Antibody variants against a HicB-like antitoxin domain

The target was a bacterial protein containing a HicB-like antitoxin domain. Its site combined a helical face of charged and hydrophobic side chains with a neighboring strand and loops.

Target sequence: MKYAVVFEKAANNWGTYVPDLPGCITTAPTLEDARRLIAEAIEFHIEGLRLHGYPVPAPIAVAETVEVKAA

Starting antibody Fv: VH: QVELVQSGAEVKKPGESLKISCKGSGYTRKLRQVGWVRQAPGKGLEWMGIIMFVISYARYSPSFQGQVTISADKSISTAYLQWSSLKASDTAMYYCARLGGFGGAGGLEYWGQGTLVTVSS VL: DIALTQPASVSGSPGQSITISCTGTSSDVEFWNYISWYQQHPGKAPKLMIYEVSKRLSGVSNRFSGSKSGNTASLTISGLQAEDEADYYCSSPILFEQRFVFGGGTKLTVL

Structure prediction before any mutation:
Amino acid sequence: MKYAVVFEKAANNWGTYVPDLPGCITTAPTLEDARRLIAEAIEFHIEGLRLHGYPVPAPIAVAETVEVKAA
Amino acid sequence: QVELVQSGAEVKKPGESLKISCKGSGYTRKLRQVGWVRQAPGKGLEWMGIIMFVISYARYSPSFQGQVTISADKSISTAYLQWSSLKASDTAMYYCARLGGFGGAGGLEYWGQGTLVTVSS
Amino acid sequence: DIALTQPASVSGSPGQSITISCTGTSSDVEFWNYISWYQQHPGKAPKLMIYEVSKRLSGVSNRFSGSKSGNTASLTISGLQAEDEADYYCSSPILFEQRFVFGGGTKLTVL
């Protein structure tokens, strides 16, 4: 099962969120750490949903980059 | 069920070091991250910080940055809160807590029983 | 810099309903989507009652309900009982800082 993730660079760390899992958000000091942490966070989030009897949202989001001409 | 078992009460003098522990137990659960919450006598709850086990990374509330050390030993499912030099103002109840899932958006579902730290001359 | 304000105390008689407010200055919509409520009896660890504004944990009585409007979250306890006498804290995460903010706590007195 594959969920799209978004990594945001901040002043001193990386924030990461998962479009299909609202509130599944982490921070880490490096992008490499952010990748590892969000993978565990997704599993933990799904575990929490199942434990409390909530449906697991399907991974329907796709993240891409789009080239644009900006001023 | 996840159980968080903390080390016992401590009576210390100013200037002494201290390391208290929070061990996860329970049939089906592992600690993934553990937060620490302080409650001074007769006061409210204060967030101190969190340790994320998978990357061995601690984040601190601004008030506690540089005042304590939060660490973990993943191999024994244990988190630690540590002072290098205790002050009388460190007298408080200290709880460890863990999310129930839902990433960072959930509440702190699991709590240890608390460790009372008394710092006096 | 982000704070949550609760009344210091509230009281009610058995069988009545009471509401505890939790007001703050954050304009972050996600902050207000993830309000949790904790009950703490004397000498005990806090107990999570409500998360994500209105979701009750399994085993929490349906007498406890949560809601929000603007920059205010509310915990309502209906059919007050003696065992509801406790301290109540609201909380929310600052998700990109991996930390929680707690309200100052409200002492509920029954009678």

All structures and effects on binding described here came from computation rather than experiment. HC and LC mark the antibody's heavy and light chains, each numbered sequentially, and contact partners without a chain label belong to the target.

At the start, HC Arg29 and HC Arg32 formed salt bridges to the helical face, CDR-H2 lay against Leu37, and CDR-H3 reached from Phe44 to Tyr54. CDR-L3 met the strand around Ile25. Each variant was built on the best design so far and compared with it, and its mutations were kept only if it ranked higher.

When HC Arg32 to Lys, HC Val54 to Asn and LC Lys55 to Met were modelled together, the variant came out behind. No reliable complex emerged. HC Arg32 had paired with Glu40 and Glu47, and HC Val54 had rested on Leu37. Lysine may bridge acids less well, and polar asparagine may suit leucine poorly.

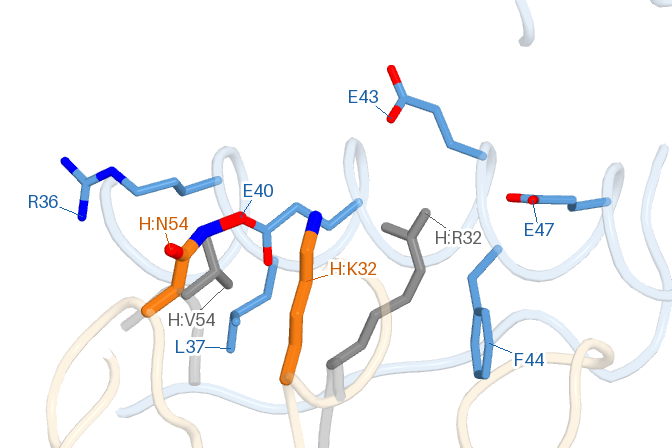
HC Arg32 to Lys and HC Val54 to Asn, with old side chains gray, new ones orange, and target residues including Leu37, Glu40 and Glu47 blue. Only one of the repeated predictions is pictured each time, with dashes for its possible hydrogen bonds; the text follows the consensus of the predictions, so the two can differ.

With HC Arg32 to Tyr, HC Gly101 to Trp and LC Leu95 to Ser, binding was expected to decrease. The pose was uncertain, but the mutations removed a charge facing Glu40 and Glu47, added bulk near Gly48 and took a hydrophobic partner from Ile25. Any of these could have hurt.

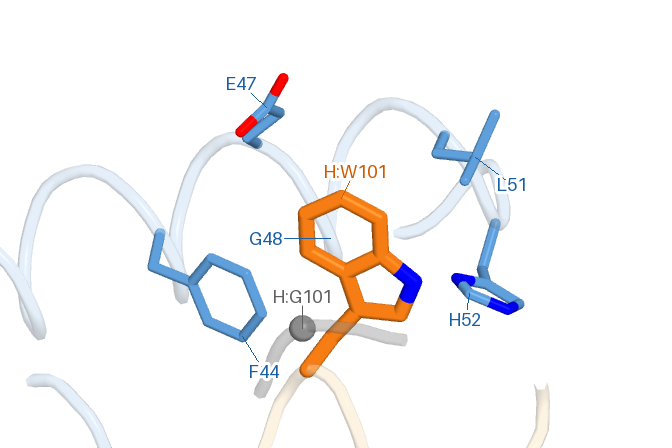
HC Gly101 to Trp near target Phe44, Gly48 and Leu51.

In the calculations, HC Met52 to Phe, HC Gly103 to Phe, LC Leu57 to Pro and LC Leu95 to Ala together appeared to compromise binding. HC Met52 had contacted Leu37 and LC Leu95 had contacted Ile25, while the other two only grazed the target. Without a dependable structure, the cause stayed open.

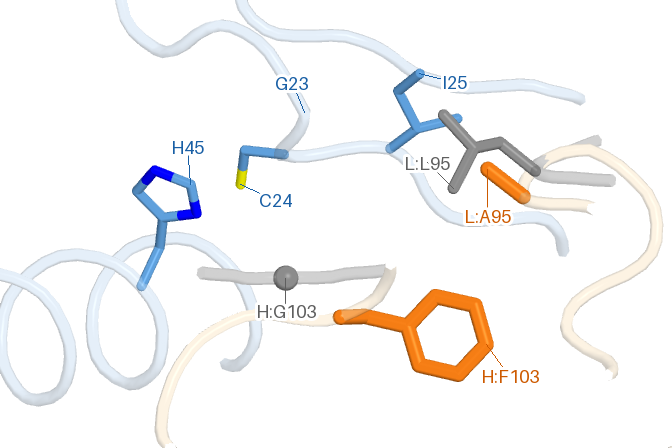
HC Gly103 to Phe and LC Leu95 to Ala near target Gly23, Ile25 and His45.

When HC Met52 to Phe was paired with HC Phe102 to Pro, the prediction came out ahead. HC residue 52 stayed on Leu37. HC Phe102 had lain across Gly48, Leu49, His52 and Tyr54, with a backbone hydrogen bond to His45, whereas proline nestled against Cys24, Ala41, Phe44 and His45. Its rigid ring may have helped seat CDR-H3, although neither mutation was tested alone. Both were kept.

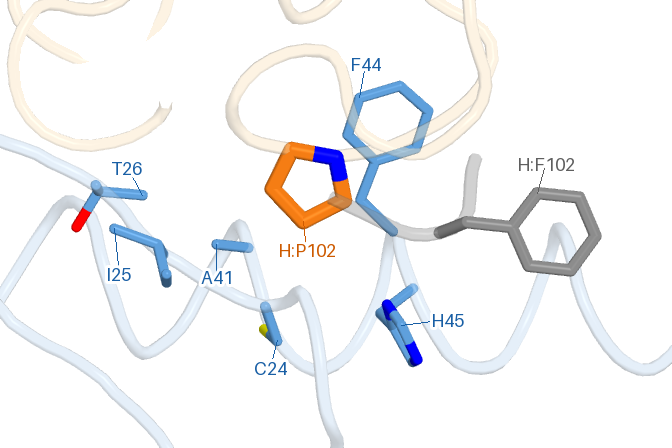
HC Phe102 to Pro near target Cys24, Ala41, Phe44 and His45, with the old binder laid onto the new pose.

Once HC Gly101 to Tyr, HC Ala105 to Ser, LC Leu57 to Pro and LC Gln98 to Asn were introduced, predicted binding fell. The antibody could not be placed reliably. LC Gln98 had hydrogen-bonded to the Ile25 backbone, which a shorter asparagine might not reach, and the packing of LC Leu57 on His52 was also at risk.

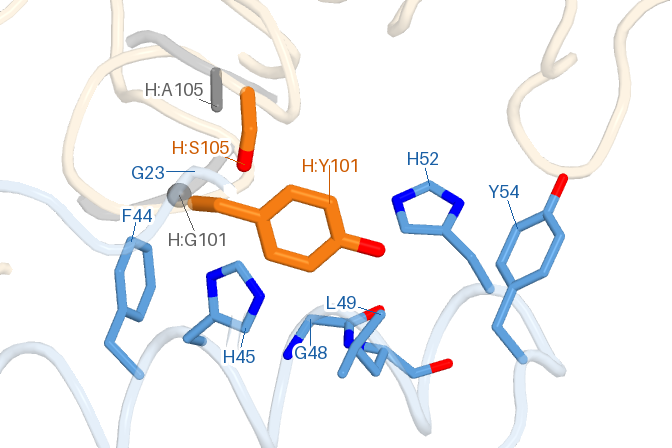
HC Gly101 to Tyr and HC Ala105 to Ser near target Gly23, Phe44 and His52.

HC Gly104 to Pro, alone, appeared to weaken modelled binding. Glycine had made no lasting contact, and proline only brushed Gly23 and Ile25. Despite new hydrogen bonds elsewhere, HC Arg29 lost its salt bridge to Glu47 and HC Pro102 left Cys24 and Ala41, suggesting a shift that cost more than it gained.

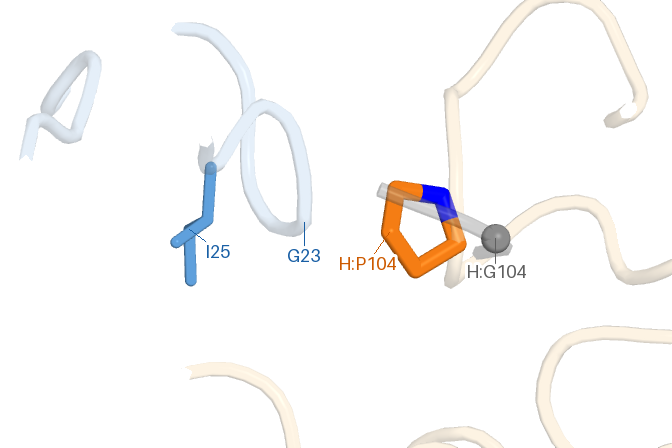
HC Gly104 to Pro near target Gly23 and Ile25.

When LC Leu95 to Ala was modelled by itself, it came out far behind, with no credible pose. Leucine had packed against Ile25, and alanine's methyl group was probably too short to replace that hydrophobic contact. This may also partly explain the earlier losses involving this position.

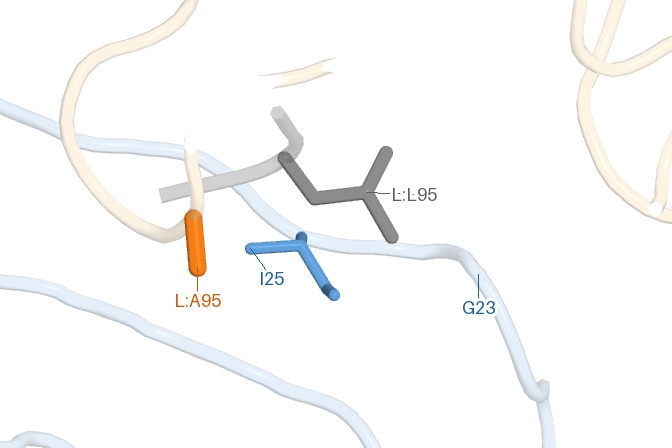
LC Leu95 to Ala near target Gly23 and Ile25.

With HC Phe52 to His, binding was expected to decline. Phenylalanine had covered Leu37, but histidine found no steady partner, and HC Val54 lost its backbone hydrogen bond to Arg36. Since methionine had also packed here, Leu37 seemed to favor a hydrophobic neighbor over a polar ring.

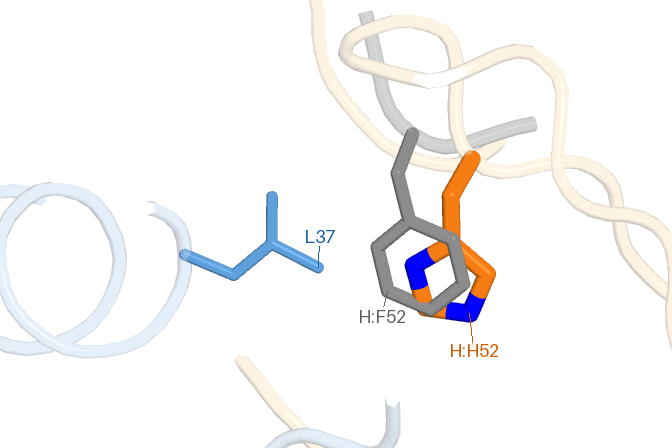
HC Phe52 to His beside target Leu37.

HC Phe52 to Leu, HC Arg98 to Lys, HC Pro102 to Tyr and LC Leu95 to Phe together sharply reduced computed binding. The original residues had all packed on the target, at sites including Leu37, Phe44 and Ile25, and their replacements gave no trustworthy structure. Three swaps were chemically conservative, so shape may have mattered.

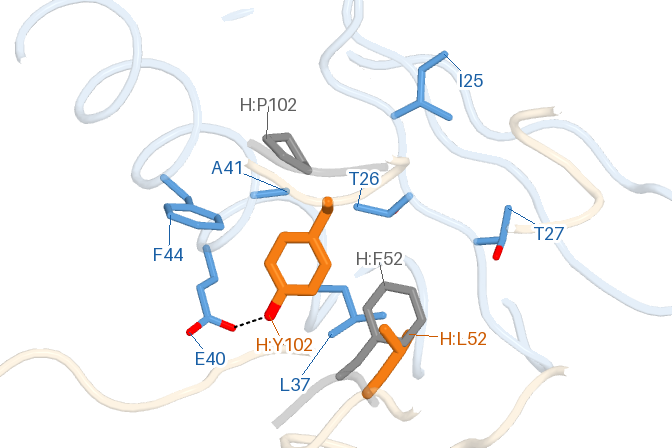
HC Pro102 to Tyr and HC Phe52 to Leu near target Leu37, Ala41 and Phe44.

When HC Gly101 to Asp and HC Pro102 to Gly were combined, the prediction fell far behind. The new contacts could not be established. Glycine would give up proline's rigidity and its packing around Phe44 and His45, while aspartate might be repelled by the acidic helix.

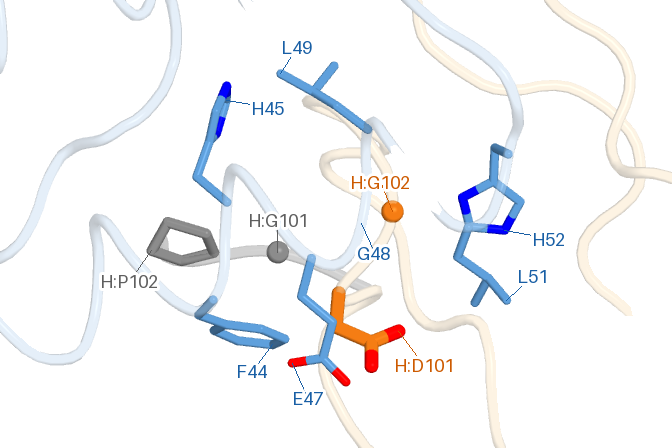
HC Pro102 to Gly and HC Gly101 to Asp near target Phe44, His45 and Glu47, with the variant laid onto the earlier pose.

Once HC Arg59 to Leu, LC Tyr34 to Phe and LC Tyr51 to His were made, binding was expected to increase. HC Leu59 packed on Thr27, which arginine had scarcely reached. LC Phe34 stayed against Gly23 without the hydroxyl's hydrogen bond. In the framework, LC residue 51 traded packing on His52 for packing and a hydrogen bond with Tyr54. The gains apparently outweighed HC Arg32 losing its Glu40 salt bridge and HC Pro102 leaving Cys24 and Ala41. All three mutations were carried forward.

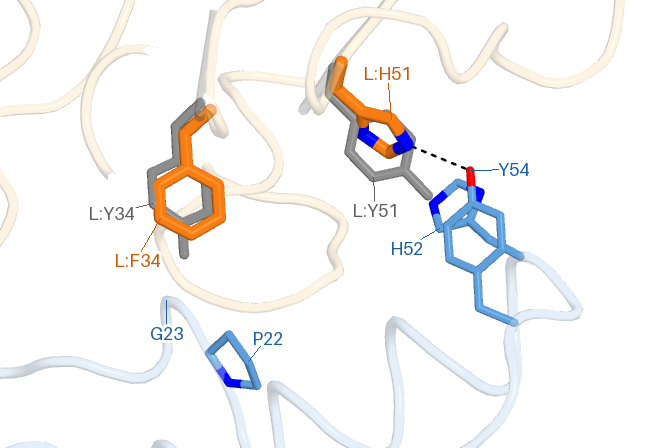
LC Tyr34 to Phe and LC Tyr51 to His near target Gly23, His52 and Tyr54.

Tried on this background, HC Gly104 to Pro appeared to boost modelled binding and was kept. Like the glycine, proline hardly touched the target, and HC Gly103 lost a backbone hydrogen bond to His45, so contacts did not explain the gain. The same mutation had lost earlier, which suggested that the value of stiffening this loop depended on its surroundings.

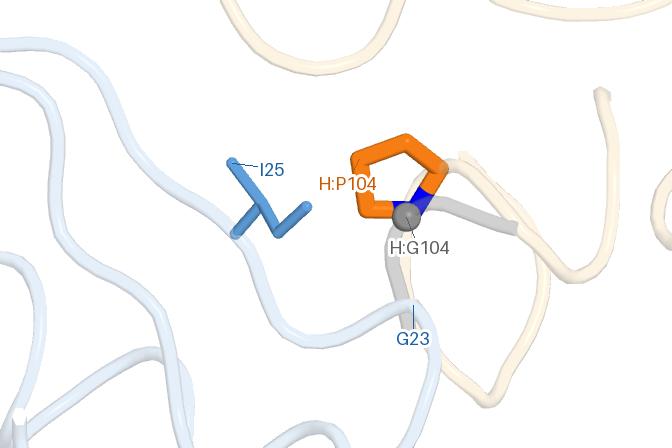
HC Gly104 to Pro beside target Gly23 and Ile25.

When HC Tyr57 to Val, HC Pro102 to Thr, HC Glu109 to Gln and LC Gln98 to Phe were modelled, the variant trailed by a wide margin. The smaller HC Val57 held Pro29 but lost Thr27 and Ala28. HC Thr102 slipped off His45, and LC Phe98 lacked glutamine's hydrogen bond to the Ile25 backbone. HC Gln109 still bonded to His52, making it a less likely cause.

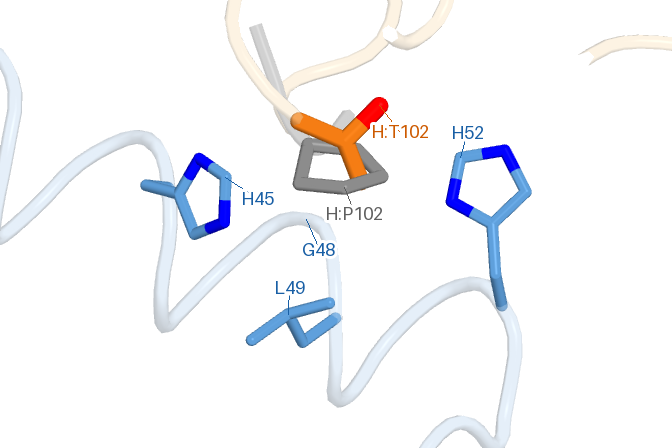
HC Pro102 to Thr near target His45, Gly48 and Leu49.

With HC Pro104 to Gly and LC Leu95 to Pro, predicted binding dropped steeply. LC Pro95 still met Ile25, but HC Gly104 had no stable contact and LC His51 lost its hydrogen bond to Tyr54. Undoing the preceding gain presumably contributed, and proline may also have strained CDR-L3.

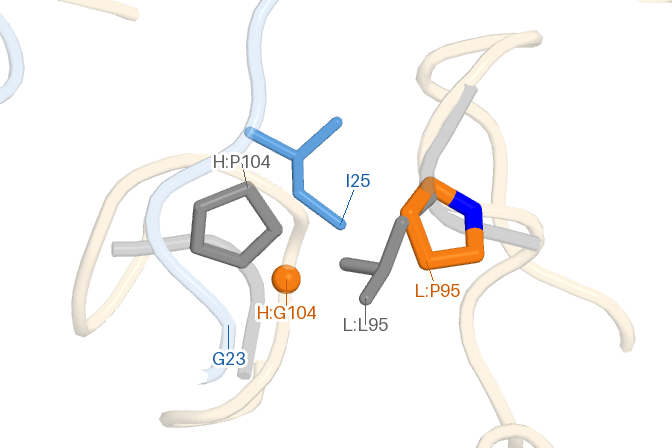
LC Leu95 to Pro and HC Pro104 to Gly near target Gly23 and Ile25.

In the calculations, HC Gly103 to Tyr, HC Pro104 to Phe, LC Lys55 to Leu and LC Phe96 to Lys appeared to strengthen binding. Where glycine had only skimmed Phe44, HC Tyr103 packed against Thr26, Ala41, Phe44 and His45. HC Phe104 found no consistent partner, and LC Leu55 remained on Tyr54. LC Lys96 retained a backbone hydrogen bond to Thr27 but gave up packing on Gly15, Tyr17 and Ile25. Filling the space between strand and helix with tyrosine was a plausible benefit, though never isolated. All four were kept.

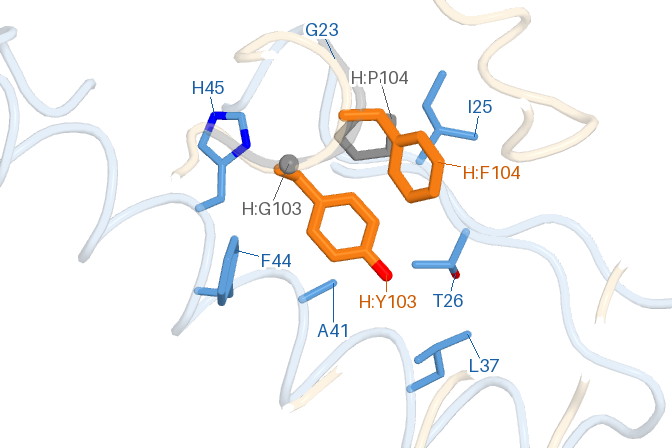
HC Gly103 to Tyr and HC Pro104 to Phe near target Thr26, Ala41, Phe44 and His45.

When HC Arg29 to Tyr, HC Gln33 to Val, HC Tyr57 to Ile and LC Glu30 to Ser were tested, the prediction landed far behind, without a convincing pose. Only HC Tyr57 had made substantial contact, on Ala28 and Pro29. Aromatic rings stack well on proline, so losing this one may have been costly.

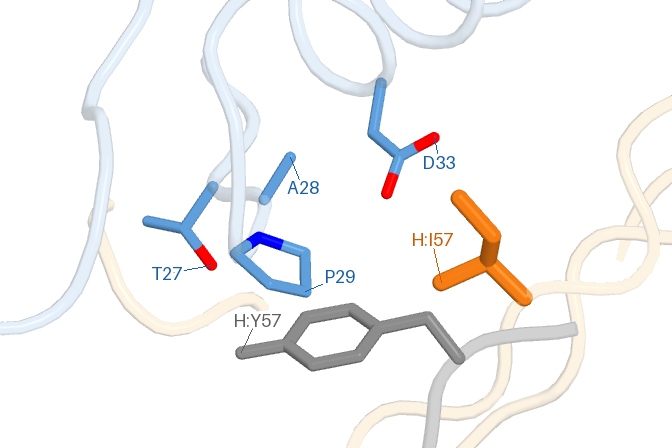
HC Tyr57 to Ile near target Ala28 and Pro29.

Once HC Gln33 to Phe, HC Pro102 to Thr and LC Lys96 to Trp were introduced, binding was expected to decrease greatly. Yet HC Phe33 packed on Phe44, HC Thr102 kept His45 and Leu49, and LC Trp96 recovered Gly15, Tyr17 and Ile25. These contacts did not explain the result, though losses elsewhere, including HC Tyr103 on His45 and HC Tyr57 on Ala28, hinted at a poorer overall fit.

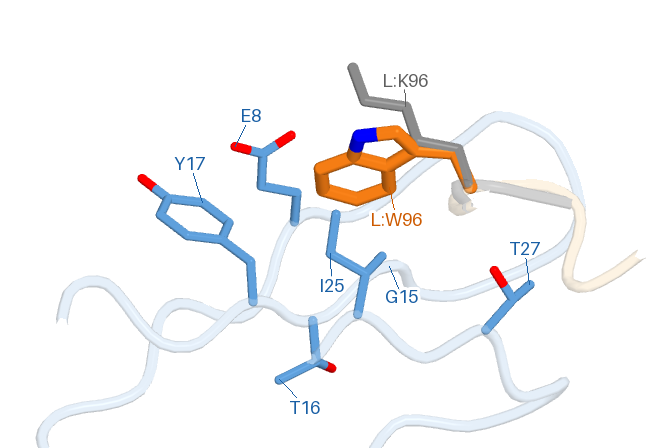
LC Lys96 to Trp near target Gly15, Tyr17, Ile25 and Thr27.

HC Pro102 to Gly, HC Tyr103 to Phe and LC His51 to Tyr together appeared to weaken modelled binding severely. HC Gly102 lost the packing on His45 and Leu49. HC Phe103 held Thr26, Ala41 and Phe44 but not His45, and LC Tyr51 made no hydrogen bond to Tyr54. The grip on this end of the site seemed to loosen at several points at once.

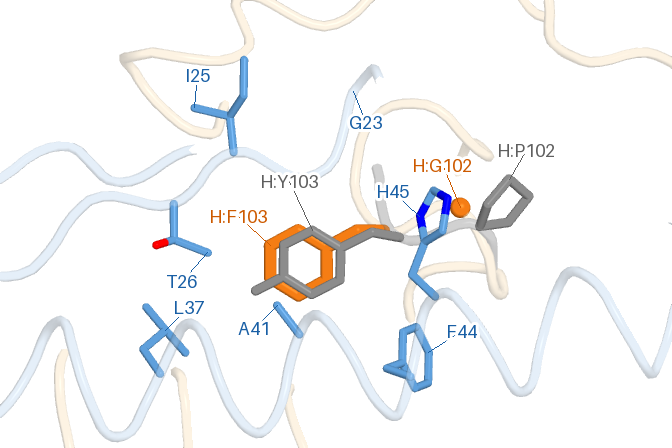
HC Tyr103 to Phe and HC Pro102 to Gly near target Thr26, Phe44 and His45.

The best design overall was the variant that introduced HC Tyr103. It differed from the start by HC Phe52, Leu59, Pro102, Tyr103 and Phe104, and LC Phe34, His51, Leu55 and Lys96. It was predicted to bind far better than the start, with a confidently modelled interface.

Its sequence: VH: QVELVQSGAEVKKPGESLKISCKGSGYTRKLRQVGWVRQAPGKGLEWMGIIFFVISYALYSPSFQGQVTISADKSISTAYLQWSSLKASDTAMYYCARLGGPYFAGGLEYWGQGTLVTVSS VL: DIALTQPASVSGSPGQSITISCTGTSSDVEFWNFISWYQQHPGKAPKLMIHEVSLRLSGVSNRFSGSKSGNTASLTISGLQAEDEADYYCSSPILKEQRFVFGGGTKLTVL

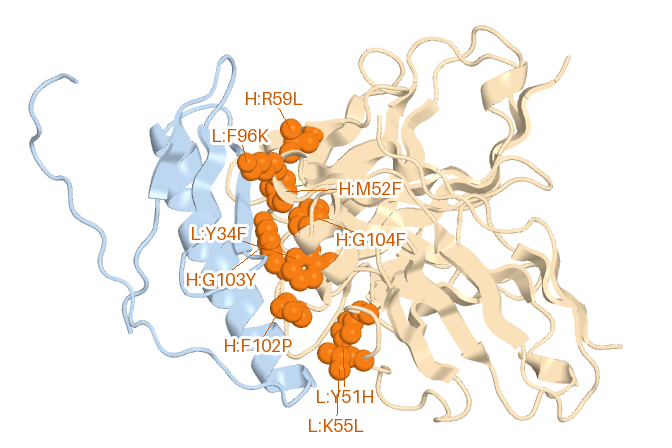
The whole final complex, with the target pale blue, the binder pale orange and side chains that differ from the start as orange spheres.

On the helical face, the predictions favored proline at HC 102 against His45 and Leu49, and tyrosine at HC 103 spanning Thr26 to Phe44 and His45. They favored hydrophobic cover for Leu37 from HC Phe52, alongside HC Val54 and HC Ile55. The best design also retained HC Leu99 on Phe44 and the positive HC Arg32 opposite Glu47.

Along the strand and loops, the preferred arrangement placed LC Leu95 on Ile25, the aromatic HC Tyr57 on Ala28 and Pro29, and LC Gln98 within hydrogen-bonding reach of the strand's backbone. Polar partners served His52 and Tyr54, through HC Glu109 and LC His51.

The clearest things to avoid, each predicted from a single mutation, were shrinking LC Leu95 to alanine and putting polar histidine at HC 52. Every variant that replaced HC Arg32, Tyr57, Gly101 or Pro102 also ranked lower, although always with other mutations present. Added contacts did not guarantee better predicted binding, and proline at HC 104 was favored in one background but not in another.